# Designing a small binder for a Prevotellaceae acyltransferase

The target is an acyltransferase from Prevotellaceae, or possibly one domain of it: MRLIGIKIGKNAHIGANVTITMNCVLLTHYLTPHKDGNLTYDTGKLTIGNDVFIGANSVIATPVTIGDNVVIAAGSVVTRNIPSNCLVGGVPARVLRNFVVDK

The starting design is a 91-residue minibinder: SNDDEDERLIKFLVRSFRQALGDERAAGLILSLFRAVRNRDPRRARRVARRLKRRLRGDPDVFRMVIATALDFADAETLAEARRIFEAVLQ

The binder lays its first and fourth helices across several target strands and the adjoining loops. They cover a hydrophobic stretch made of the target's Phe53, Val71, Leu87 and Phe99, with charged residues such as Asp51, Arg94 and Arg97 around it.

All structures and outcomes here are computed, and none has been measured. Each mutant is made from the incumbent, the best design so far, and compared with it.

## Leucine in place of Phe17

The binder's Phe17, in the first helix, rests against the target's Leu87. What does leucine here do to binding?

It is predicted to impair binding severely, and no reliable pose emerges. Leucine is still hydrophobic, so the size or flat shape of the ring probably matters.

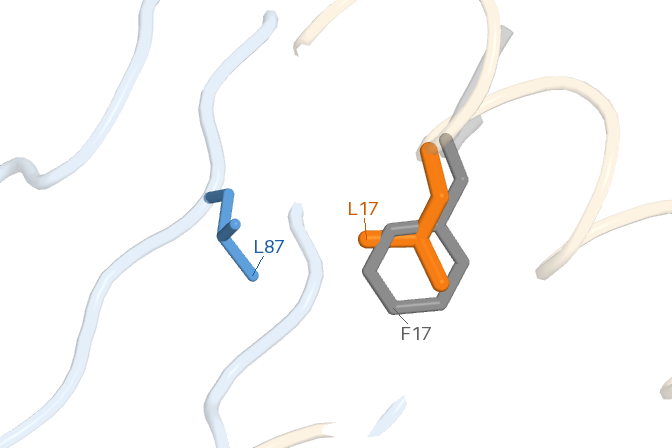
Leucine in place of Phe17 beside the target's Leu87, with the old side chain gray, the new one orange and target residues blue. Each close-up shows one of several predicted models, with close polar atoms joined by dashes; a bond that most other predictions lack is treated as absent in the text.

## Lysine in place of Leu9, tyrosine in place of Phe12

In the same helix, Leu9 contacts the target's Thr19 and Phe53, and Phe12 contacts its Asp51 and Val71. Does binding get better or worse with lysine at 9 and tyrosine at 12?

Much worse, most likely, as the model cannot place the binder with confidence. Both replacements bring polar groups toward a hydrophobic surface, but their effects cannot be separated.

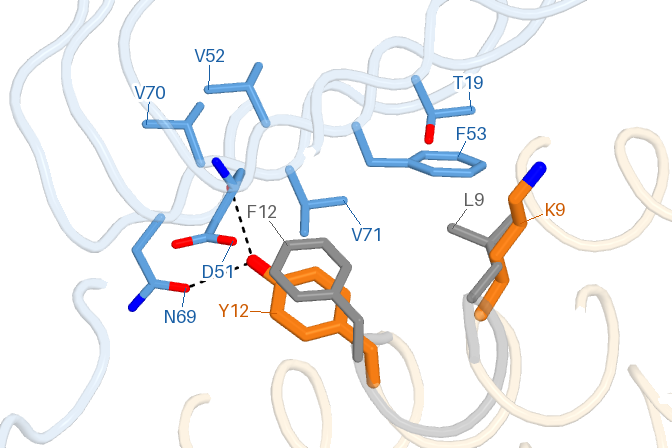
Lysine at 9 and tyrosine at 12, with target residues including Thr19, Asp51, Phe53 and Val71.

## Alanine in place of Asp72

The binder's Asp72, in the fourth helix, lies against the target's Thr21. Does the alanine mutant outperform the incumbent?

No, it is predicted to underperform badly, with no dependable docking. A methyl group may be too short, or too nonpolar, for this edge of the site.

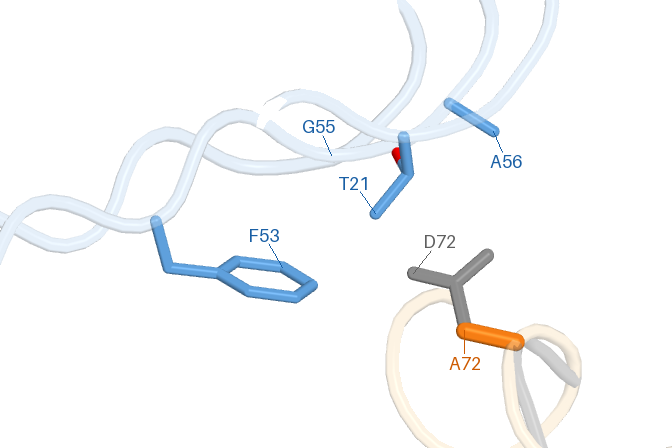
Alanine in place of Asp72, overlaid on the earlier pose, near the target's Thr21, Phe53, Gly55 and Ala56.

## Serine in place of Ala20

Ala20, in the first helix, nestles among the target's Leu87, Arg97 and Phe99. How does predicted affinity change with serine?

It falls sharply, and the pose becomes uncertain. Serine adds only a hydroxyl, but burying one without a hydrogen-bond partner is costly, which may be the trouble here.

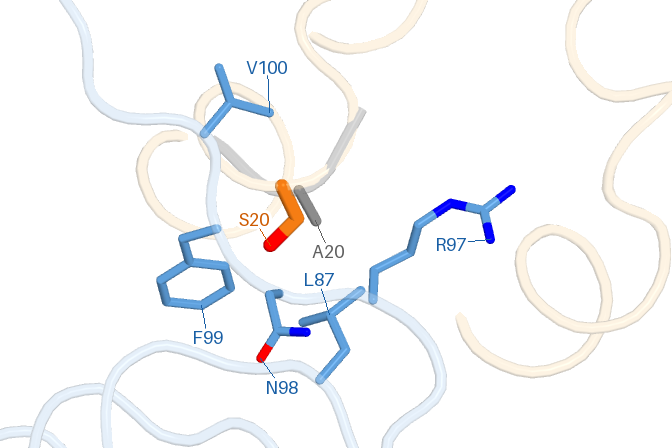
Serine in place of Ala20, overlaid on the earlier pose, with the target's Leu87 and Arg97 through Val100.

## Arginine in place of Gln19

The binder's Gln19 leans on the target's Phe99, and its backbone hydrogen-bonds to that of Val100. What effect does arginine have?

It greatly enhances predicted binding, and this mutant becomes the incumbent. Arg19 keeps both contacts and adds a hydrogen bond to the target's Asn85. Its longer reach probably helps, and its positive charge may suit the nearby Asp102.

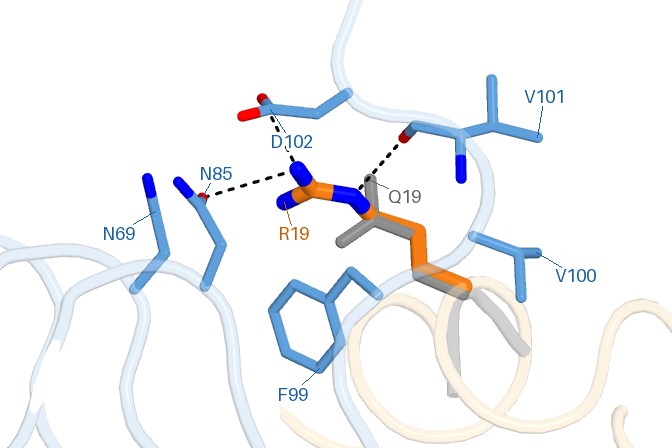
Arginine in place of Gln19, with the target's Asn69, Asn85 and Phe99 through Asp102.

## Tyrosine in place of Leu9

Leu9 sits on the target's Thr19 and Phe53. Is binding stronger or weaker with tyrosine there?

Far weaker, the prediction says, and no convincing complex forms. An aromatic partner for Phe53 sounds reasonable, but the spot may favor a compact, wholly nonpolar side chain. That would also fit the result with lysine.

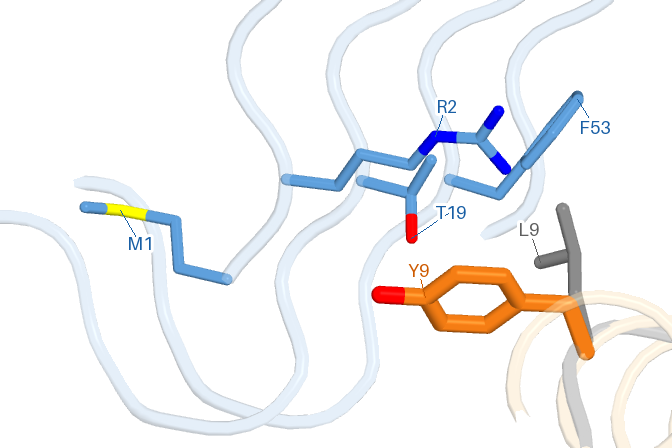
Tyrosine in place of Leu9, overlaid on the earlier pose, near the target's Met1, Arg2, Thr19 and Phe53.

## Asparagine in place of Asp6

Early in the first helix, Asp6 forms a salt bridge with the target's Arg2. Does the asparagine mutant beat the incumbent?

No, they are predicted to perform alike, and the incumbent stays. Asn6 makes no lasting contact with the target. The lost bridge seems to contribute little, as is common for ion pairs exposed to water.

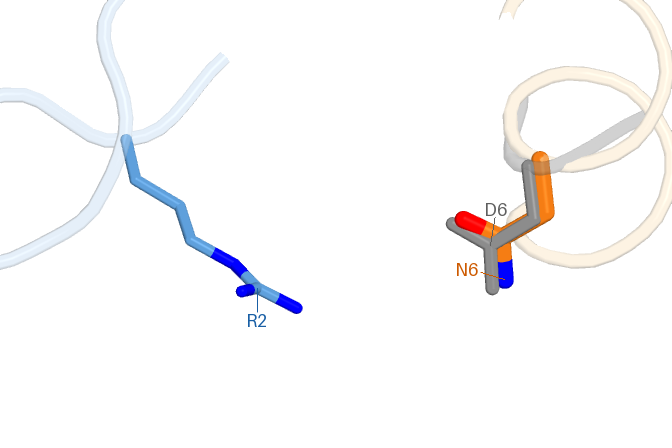
Asparagine in place of Asp6, with the target's Arg2.

## Methionine in place of Phe12

The ring of the binder's Phe12 lies against the target's Asp51 and Val71. What happens to predicted affinity with methionine?

It drops steeply, leaving no trustworthy pose. A flexible chain may be a poor substitute for a broad, rigid ring, even though both are hydrophobic.

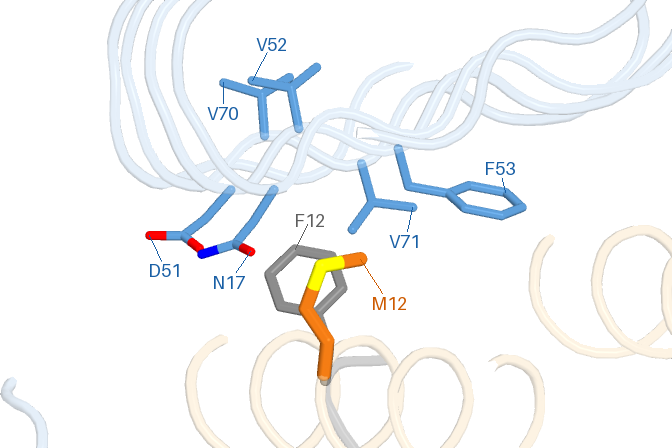
Methionine in place of Phe12, with target residues including Asp51, Phe53 and Val71.

## Arginine in place of Thr69, asparagine in place of Asp72

In the fourth helix, Thr69 touches the target's Phe53, while Asp72 now only grazes Thr21, Phe53, Gly55 and Ala56. What do arginine at 69 and asparagine at 72 do together?

They strongly impair predicted binding, and the binder docks differently. Arg69 contacts the target's Phe53 and Val71 and hydrogen-bonds to its Asn69 and the Asp51 backbone. Asn72 also bonds to Asn69 and touches Phe99. These new bonds apparently do not make up for the original fit, though neither replacement can be blamed alone.

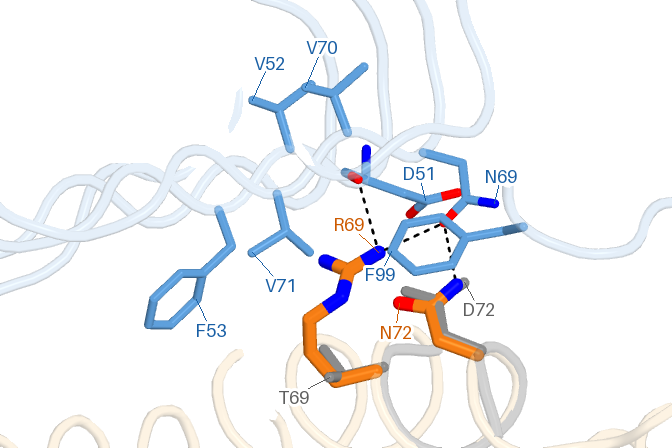
Arginine at 69 and asparagine at 72, with the old binder overlaid on the new pose, near target residues including Asp51, Phe53, Asn69 and Phe99.

## Aspartate in place of Gly22

Gly22, in the loop after the binder's first helix, just brushes the target's Val100. Does the aspartate mutant hold the target more tightly or more loosely?

Much more loosely, according to the prediction, with no well-defined pose. So light a contact does not explain this. Glycine may permit a backbone turn that aspartate strains.

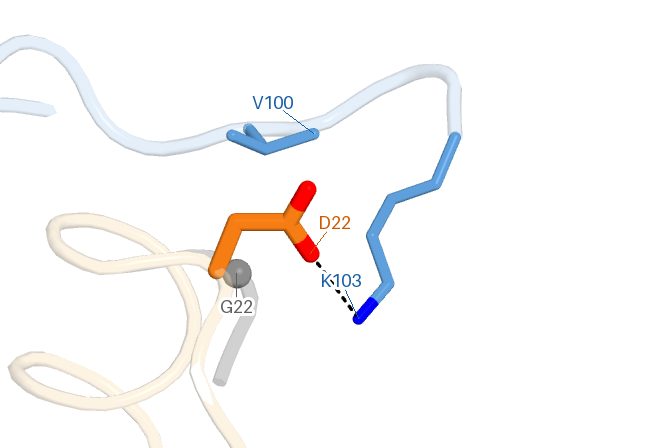
Aspartate in place of Gly22, with the target's Val100 and Lys103.

## Glutamate in place of Arg19

The binder's Arg19 hydrogen-bonds to the target's Asn85, rests on Phe99 and pairs its backbone with Val100. Does a glutamate mutant do better than the incumbent?

No, it falls far behind in the prediction. Glu19 retains the Phe99 contact and the backbone bond but loses Asn85, and its charge may be unwelcome near Asp102. Together with glutamine, this suggests the position prefers a long, positive side chain.

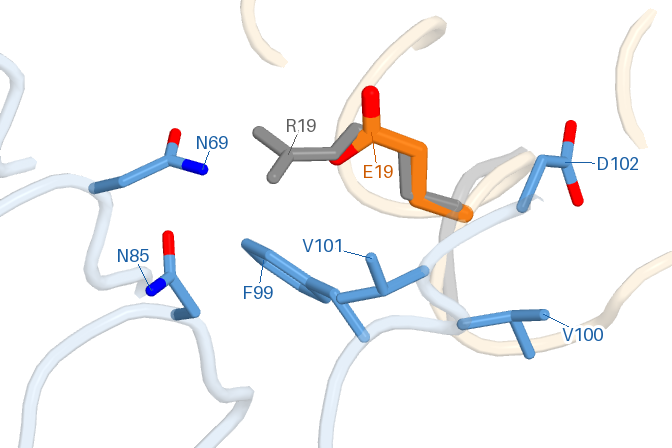
Glutamate in place of Arg19, with the target's Asn69, Asn85 and Phe99 through Asp102.

## Serine in place of Ala68

Ala68, in the fourth helix, makes only glancing contact with the target's Ala74. How does predicted affinity respond to serine?

It rises, and the mutant takes over as incumbent, carrying Arg19 and Ser68. The serine touches Ala74 just as lightly, but the binder's Met65 gains a contact with the target's Ile72. The benefit may be indirect, through a small shift in how the helix sits.

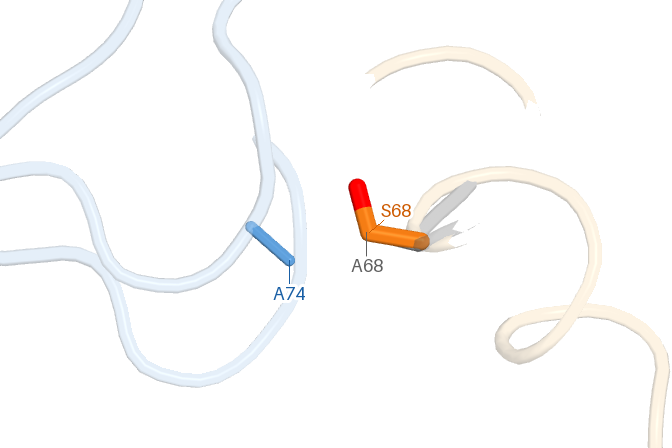
Serine in place of Ala68, with the target's Ala74.

## Tyrosine in place of Phe17, serine in place of Ala20

The binder's Phe17 and Ala20 both meet the target's Leu87, and Ala20 also touches Phe99. What does pairing tyrosine at 17 with serine at 20 do to binding?

It is expected to impair binding heavily, and no credible pose is found. Two hydroxyls near Leu87 may be hard to accommodate. Serine alone already fares poorly, however, so this says little about tyrosine itself.

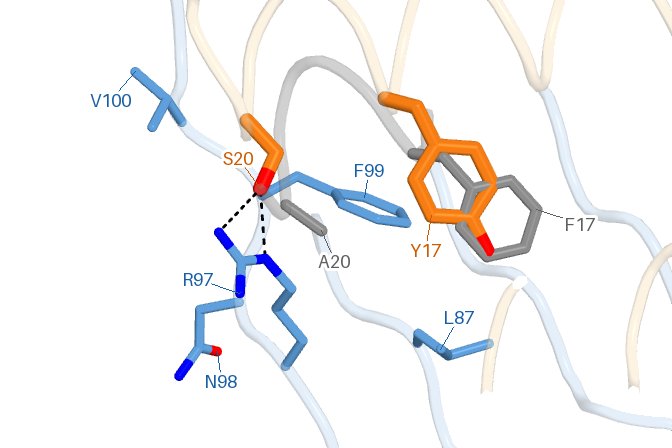
Tyrosine at 17 and serine at 20, with the target's Leu87 and Arg97 through Val100.

## Leucine in place of Phe12

Phe12 still covers the target's Asp51 and Val71. Does binding improve or decline with leucine?

Most likely it declines a great deal, and the model leaves the binder's placement unresolved. Like methionine, leucine offers a hydrophobic surface without a ring, which strengthens the inference that shape counts here.

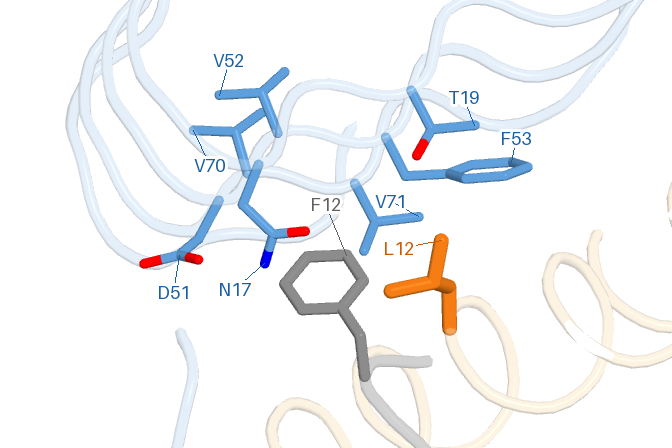
Leucine in place of Phe12, with target residues including Thr19, Asp51, Phe53 and Val71.

## Tryptophan in place of Val62

Val62, in the fourth helix, fits against the target's Leu87 and Arg97. Does the tryptophan mutant outperform the incumbent?

No, it is modelled as far weaker, without a reliable binding mode. The large indole probably needs more room than this spot offers.

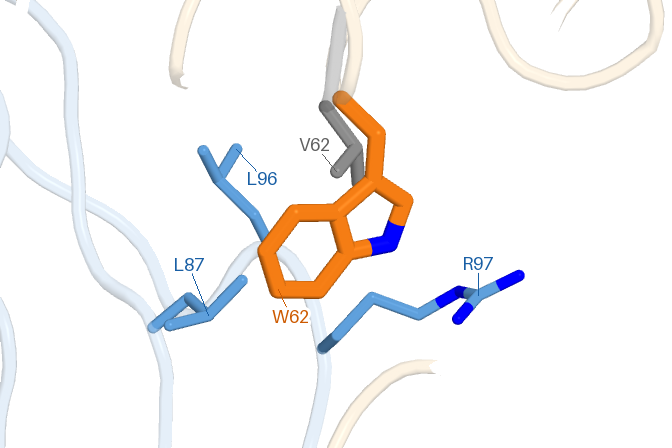
Tryptophan in place of Val62, overlaid on the earlier pose, with the target's Leu87, Leu96 and Arg97.

## Methionine in place of Ser16, glutamate in place of Asp72

The binder's Ser16, in the first helix, touches the target's Phe99, and Asp72 skims Thr21, Phe53, Gly55 and Ala56. How does predicted affinity change with methionine at 16 and glutamate at 72?

It rises, and both replacements are kept. Met16 spans the target's Asn69, Val71 and Phe99. Glu72 settles against Phe53 and Ala56 and hydrogen-bonds to the Ala56 backbone. Elsewhere, Arg19 gains a bond to the Asp102 backbone, while Phe12 loses contact with Val71 and the binder's Thr69 with Phe53. Both longer side chains plausibly fill gaps, but the credit cannot be divided between them.

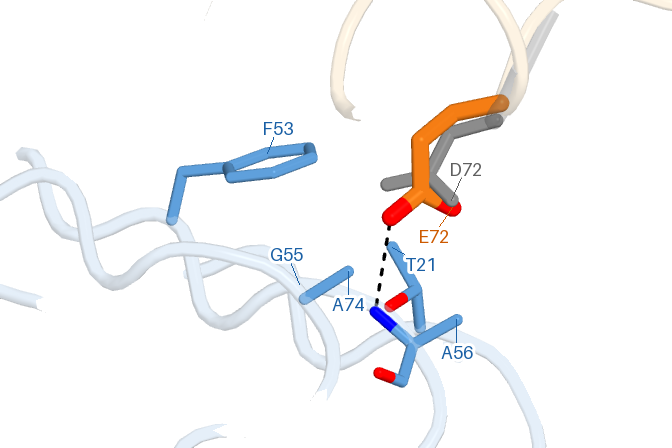
Glutamate in place of Asp72, with the target's Thr21, Phe53, Gly55, Ala56 and Ala74.

## What this target wants from a binder

The best design carries Met16, Arg19, Ser68 and Glu72. Its interface is modelled with confidence, and it is predicted to bind far better than the starting design.

Its sequence is: SNDDEDERLIKFLVRMFRRALGDERAAGLILSLFRAVRNRDPRRARRVARRLKRRLRGDPDVFRMVISTALEFADAETLAEARRIFEAVLQ

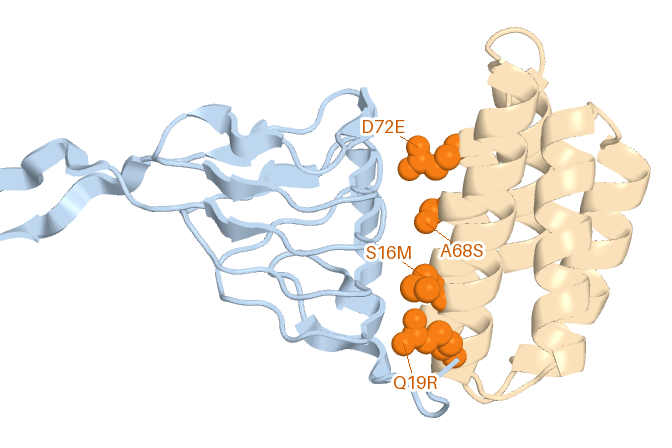
The final complex, with the target pale blue, the binder pale orange and the side chains that differ from the start as orange spheres.

The predictions favor a closely fitted hydrophobic center over the target's Phe53, Val71, Leu87 and Phe99. On the binder, that means leucine at 9, phenylalanine at 12 and 17, and small nonpolar residues at 20 and 62. Leu13 and Met65 also pack here, though neither is varied.

Around the center, they favor arginine at 19 beside the target's C-terminal tail, serine at 68, glycine at 22, and methionine at 16 together with glutamate at 72. The binder's Asp59 and Asp61 form untested salt bridges with the target's Arg97 and Arg94, while the charge at 6 appears dispensable.

The predictions argue against trading the rings at 12 and 17 for aliphatic chains, adding bulk at 9 or 62, or putting a hydroxyl at 20. They also disfavor acids at 19 or 22, alanine at 72, and arginine at 69 paired with asparagine at 72.